Mutating a nanobody against a Paenibacillus WYL domain-containing protein

Target, a WYL domain-containing protein from Paenibacillus: MSIWVFRNDESSLYVRFKYDEQMVMKIREIPGRKWVSDKKIWLIPFTAESIQLLQTLFEGTKIYVDAVLMEECGLFNNEVHTQDHIPSYL

Starting nanobody, numbered sequentially along the chain: QVQLVESGGGSVQAGGSLRLSCAASGQTEGIVVYGWFRQAPGKEREGVAALYWITGKTYYADSVKGRFTVSLDNAKNTVYLQMNSLKPEDTALYYCAARFGSSDGGLDPAKYNYWGQGTQVTVSA

Folding the sequences together gives this model.
């Protein structure tokens, strides 16, 4: 199971994953989280506190972070994965 | 891994319409951009349309603006290319592509991670 994390706007990130009850229980522990039903995404605040909590709650889960977000933000640890590395450079 | 399967290609007379479909499966939660590309014999693959699906932002090649529309059915993980007012110069193998990143360059084929096998569109005079 994996989660994908992207920037939504100046104040929020969006998170996607295949539906899983335990993952939903985890993301509901993040203060300020929101479910956006028409796009089927979760929003969390773009803060150091929310990013740290996300990484703690999803320990053991593959976390993929958008390369643009990763370059703009140093709050993600080395254990996350950058899936947006575009292999056509190789 | 993402699998992309195109359908809806065929032969049509100039001025006609076709609707291409591309069903995405696998790790689709990571997809940020859907793209349509085409390649005619003896030519390089070119970007036709791109959809940044969260924002709804779209990009089109100048040659297809006003005639082609890209859209997404999120419930079916299926992206469409509606092609109207078709011309013989639209004849090509059309490819669906998907990209996991949010960076610019929606019409740049080098930026796409996953590709379908293509569906042929032939427009006769």

Every structure and binding outcome below is a computational prediction, not a measurement.

Mutant 1. The CDR3 mutations A110T and Y112A are predicted to be beneficial relative to the starting nanobody. Position 110 has no stable target contact before or after, and position 112 loses a slight touch with target I86, so the contacts do not explain the gain. This mutant becomes the template, the best design so far, on which new mutants are built and against which they are judged.

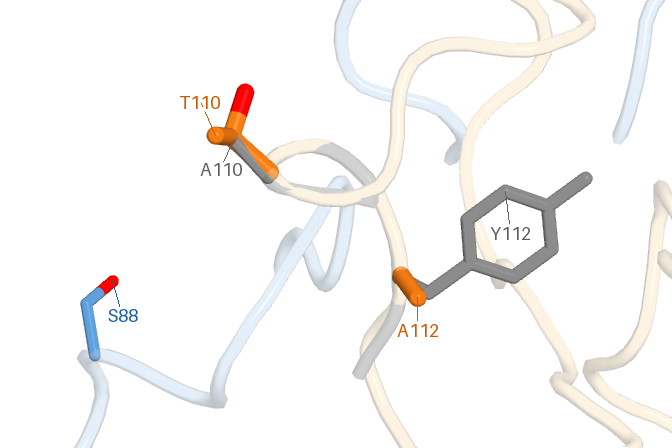
Y112A and A110T near target S88, with old side chains gray, new ones orange and target residues blue. Only one of the repeated predictions is pictured each time, with dashes for its possible hydrogen bonds; some don't hold up in repeat predictions, and the text doesn't count them.

Mutant 2. E29W in CDR1 with I54E in CDR2 is predicted to be strongly deleterious. In the template, E29 rests against target W4, R16, F17 and K18 and forms a salt bridge with K18, while I54 lies against target Y14 and I41. The mutant cannot be placed reliably on the target. Losing the charge pair or putting a charge against nonpolar side chains could each be responsible.

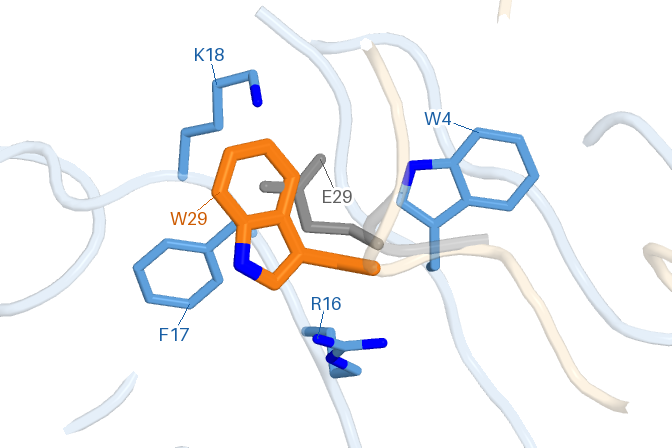
E29W laid onto the template's pose, with target W4, R16, F17 and K18.

Mutant 3. The CDR3 pair F100Y and K111R is predicted to be deleterious. Y100 gains a backbone hydrogen bond to target Q83 but loses phenylalanine's contact with target W4, and R111 engages target H85 more closely than lysine does. Meanwhile, CDR1 loses backbone hydrogen bonds to target R16 and K18, along with E29's salt bridge. Those losses may outweigh the local gains.

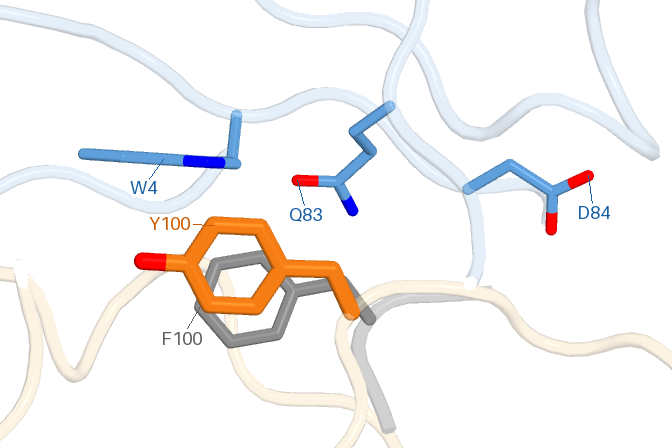
F100Y with target W4, Q83 and D84.

Mutant 4. Combining T28R and I31V in CDR1 is predicted to be strongly deleterious. The template's T28 makes a backbone hydrogen bond to target R16, which I31 only grazes, and the mutant's binding mode is uncertain. Added positive charge may be unwelcome near R16, or I31 may support the loop's shape.

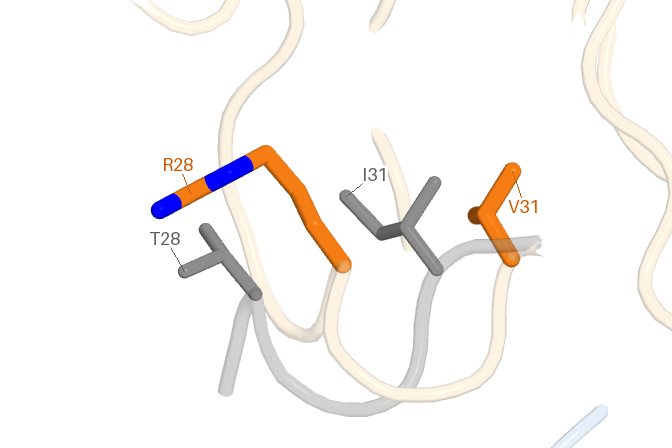
T28R and I31V, with no target residue close enough to be drawn.

Mutant 5. E29F and G30Y, both in CDR1, are predicted to be strongly deleterious together. No dependable complex emerges. Phenylalanine cannot replace E29's salt bridge, and tyrosine adds a large ring where G30 only brushes target W4 and F6, perhaps crowding the loop.

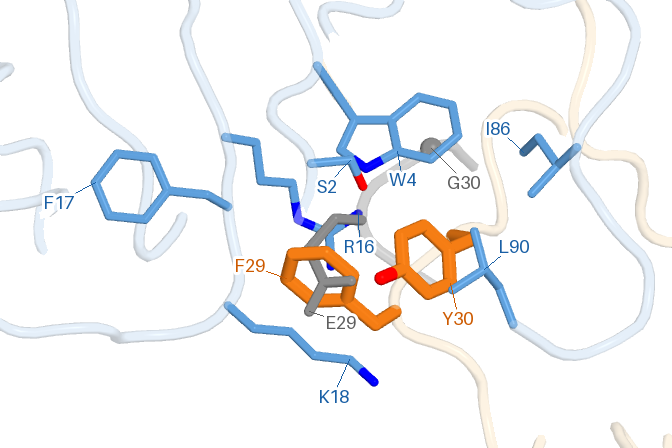
E29F and G30Y with target residues including W4, R16, F17 and K18.

Mutant 6. Pairing G30N with F100Y is predicted to be deleterious. N30 gains contact with target W4 and a backbone hydrogen bond to target Q83. Y100 sits against target Q83 and D84 but again leaves W4, and nanobody N74 loses its hydrogen bond to the backbone of target K39. Both F100Y mutants fall behind the template, hinting that phenylalanine suits this spot better, though neither isolates the mutation.

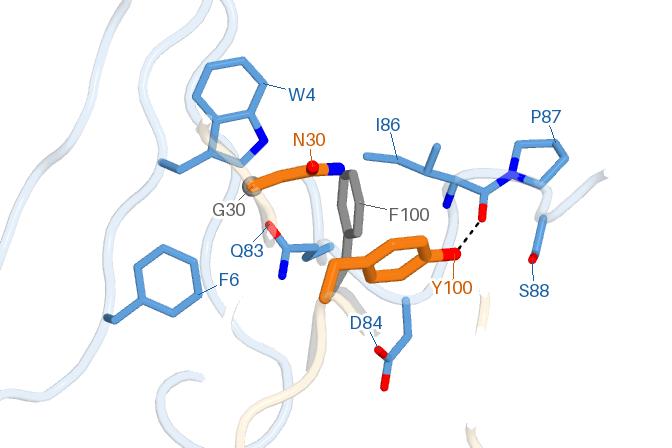
F100Y and G30N with target residues including W4, F6, Q83 and D84.

Mutant 7. For G30V with F100K, the effect is predicted to be strongly deleterious. Lysine replaces the ring lying against target W4 and Q83 with a flexible, charged chain, and branched valine restricts backbone shapes open to glycine. Either could explain why the mutant has no trustworthy placement.

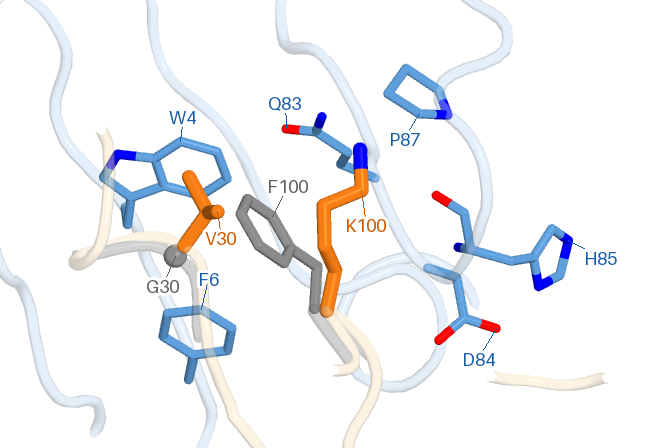
F100K and G30V laid onto the template's pose, with target residues including W4, F6 and Q83.

Mutant 8. R99I and Y114R in CDR3 are predicted to be strongly deleterious, leaving the binding mode unresolved. In the template, R99 has no stable target contact and Y114 only skims target P87. Such sparse contacts do not explain the loss, although these residues may help shape CDR3.

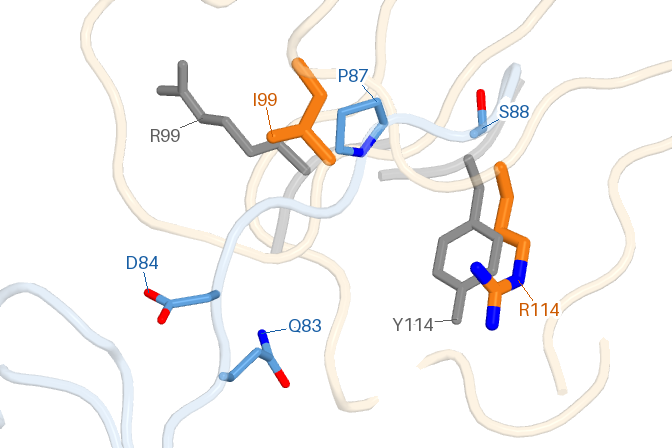
Y114R and R99I with target Q83, D84, P87 and S88.

Mutant 9. The conservative pair E29Q and I54L is predicted to be strongly deleterious. Glutamine keeps glutamate's size but lacks the charge that pairs with target K18. Leucine stays hydrophobic beside target Y14 and I41 but branches differently. With no reliable complex, this mutant alone cannot separate the two effects.

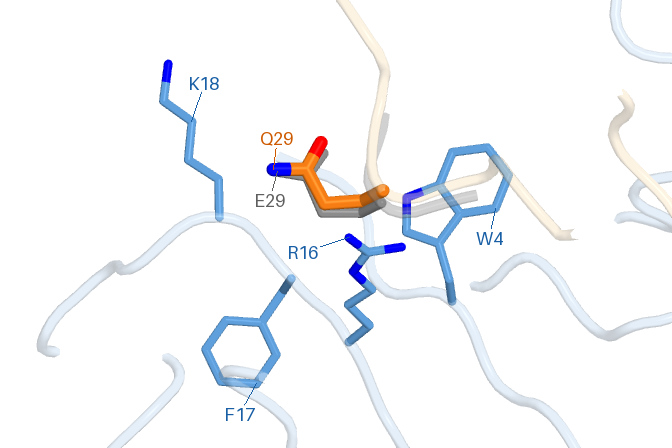
E29Q with target W4, R16, F17 and K18.

Mutant 10. Q27E in CDR1 with I54L is predicted to be beneficial. Position 27 makes no stable contact with either side chain. L54 keeps the Y14 contact and the backbone hydrogen bond to target K39, and now leans on K39 instead of I41. Neighboring nanobody W53 gains packing and a hydrogen bond with target Y14, perhaps offsetting hydrogen bonds lost by nanobody T28 and N74. Since leucine is tolerated here, E29Q is the likelier cause of mutant 9's loss. Both mutations enter the template.

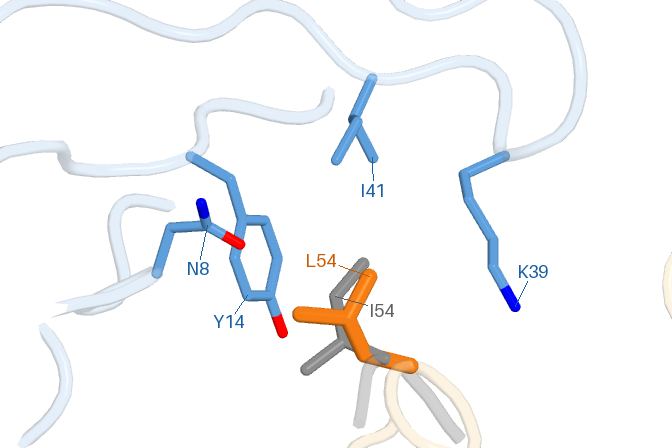
I54L with target N8, Y14, K39 and I41.

Mutant 11. V32I in CDR1 with Y114F in CDR3 is predicted to be deleterious. The larger I32 keeps contact with target F6 and reaches D66, while F114 loses tyrosine's slight touch with target Q83. Nanobody L54 trades packing against K39 for F6, and W53 loses its hold on Y14. This rearrangement of CDR2 may be the cost.

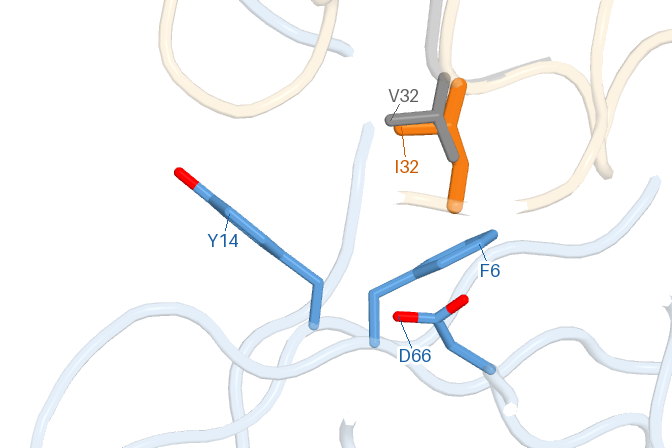
V32I with target F6, Y14 and D66.

Mutant 12. Together, G30E and K111T are predicted to be strongly deleterious, and the mutant's position on the target is uncertain. The template's K111 only brushes target S88, whereas glutamate at 30 would bring bulk and charge beside target W4 and F6. Every mutant replacing G30 has fared worse, suggesting a preference for glycine, though each carries a second mutation.

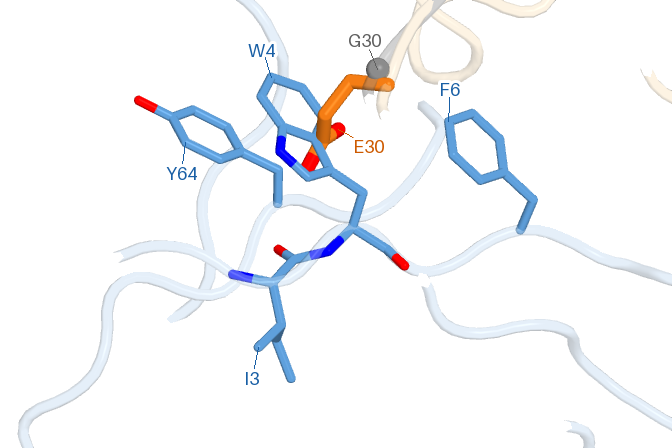
G30E laid onto the template's pose, with target I3, W4, F6 and Y64.

Mutant 13. The CDR3 mutations G101L and Y114F are predicted to be strongly deleterious. G101 lightly touches target D66, and L101 adds only glancing contacts with target Q83 and D84, polar surroundings that may suit it poorly. F114 grazes target I86 instead of Q83. Nanobody W53 loses its hydrogen bond to Y14, as in the other Y114F mutant, and its contact with K39.

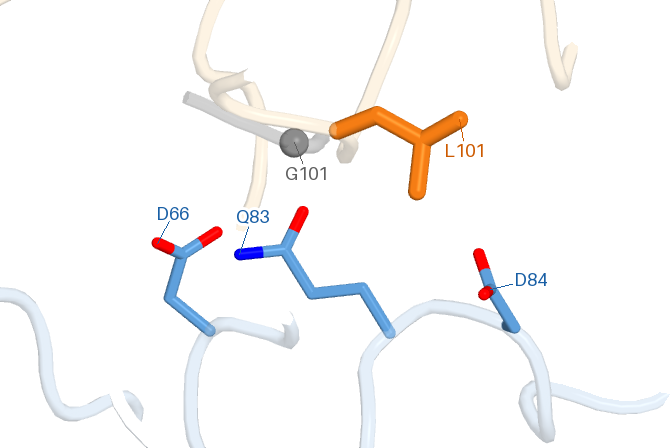
G101L with target D66, Q83 and D84.

Mutant 14. S103M with N113S, also in CDR3, is predicted to be strongly deleterious. The template's S103 is in marginal contact with target V68, as is N113 with target Q83, D84 and I86. These light contacts do not explain why the mutant lacks a convincing complex.

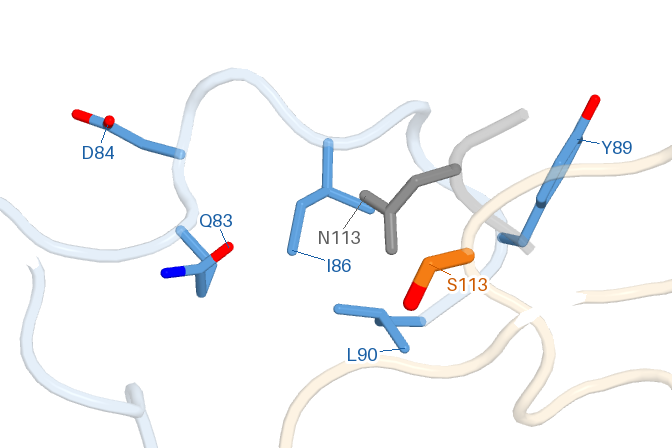
N113S with target Q83, D84, I86, Y89 and L90.

Mutant 15. In CDR1, E29I plus I31L is predicted to be strongly deleterious. Position 31 only grazes target R16 in the template, and the mutant cannot be positioned reliably. Isoleucine at 29 offers no charge to target K18, a plausible cause shared with the earlier E29 mutants.

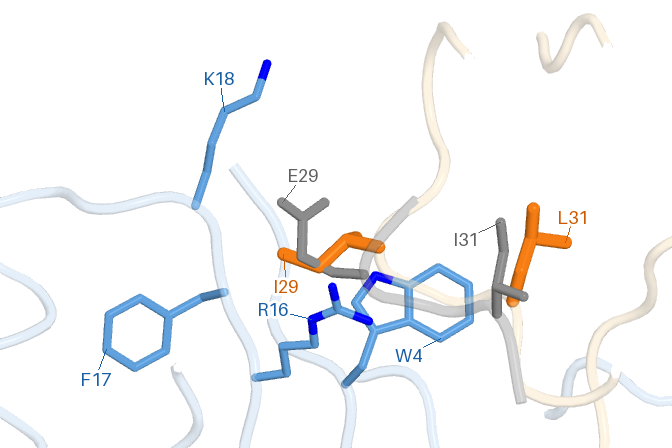
E29I and I31L with target W4, R16, F17 and K18.

Mutant 16. E29G with T110H is predicted to be strongly deleterious. G29 keeps the backbone hydrogen bond to target R16 but loses glutamate's packing and salt bridge. H110 gains a backbone hydrogen bond to target H85 and contact with Y89. The nanobody shifts, however, parting G26 from target K18 and W53 from target Y14. The new CDR3 contacts apparently cannot make up for these losses.

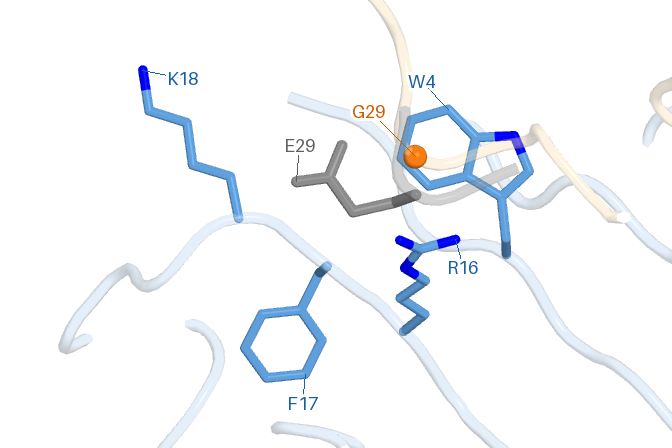
E29G with target W4, R16, F17 and K18.

Mutant 17. G101N with A112Y, which restores the original tyrosine, is predicted to be strongly beneficial. Both make only light contacts, N101 with target D66 and A67, and Y112 with target I86 and P87. Nearby, nanobody N113 gains hydrogen bonds with target H85, and Y114 settles against target Q83. The pair may arrange CDR3 more favorably, though neither mutation can be credited alone. Both are kept.

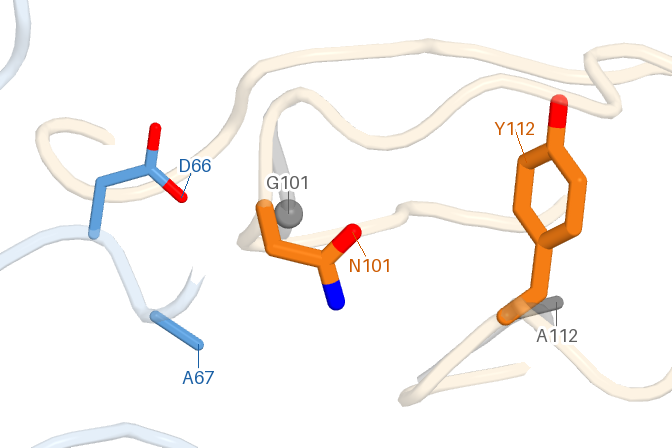
A112Y and G101N with target D66 and A67.

Mutant 17 is the best design overall. It differs from the start by Q27E, I54L, G101N and A110T, has a confidently modeled interface, and is predicted to be a large improvement.

Final nanobody: QVQLVESGGGSVQAGGSLRLSCAASGETEGIVVYGWFRQAPGKEREGVAALYWLTGKTYYADSVKGRFTVSLDNAKNTVYLQMNSLKPEDTALYYCAARFNSSDGGLDPTKYNYWGQGTQVTVSA

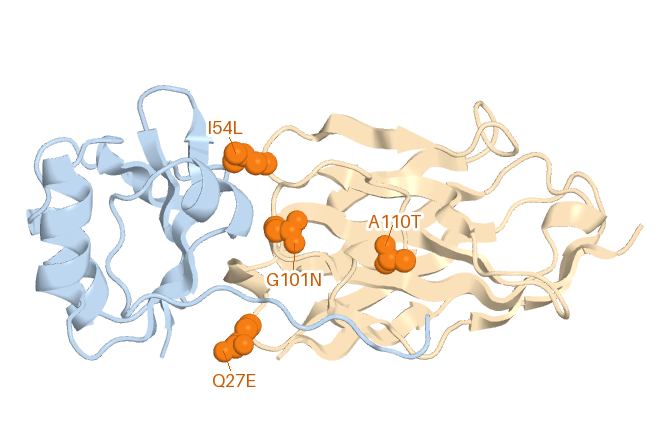
The final complex, with the target pale blue, the nanobody pale orange and side chains that differ from the start as orange spheres.

In CDR1, the predictions favor glutamate at 29, lying against target W4, R16 and F17 and pairing with K18. They also favor keeping glycine at 30 and a compact valine at 32 against target F6. In CDR2, they favor tryptophan at 53 and an aliphatic residue such as leucine at 54, covering target Y14 and K39.

In CDR3, the favored arrangement has F100 against target W4 and Q83, small polar S102 hydrogen bonding to D66, and N113 and Y114 hydrogen bonding to H85 and Q83. Framework W115 adds a large aromatic surface against target P87, Y89 and L90. At 101, the polar asparagine appears in a better design than leucine does.

Because all mutations come in pairs, these preferences are inferences. The predictions argue most consistently against removing the charge at 29, enlarging 30 or replacing F100, and against gaining local contacts at the expense of those with target K18 and Y14.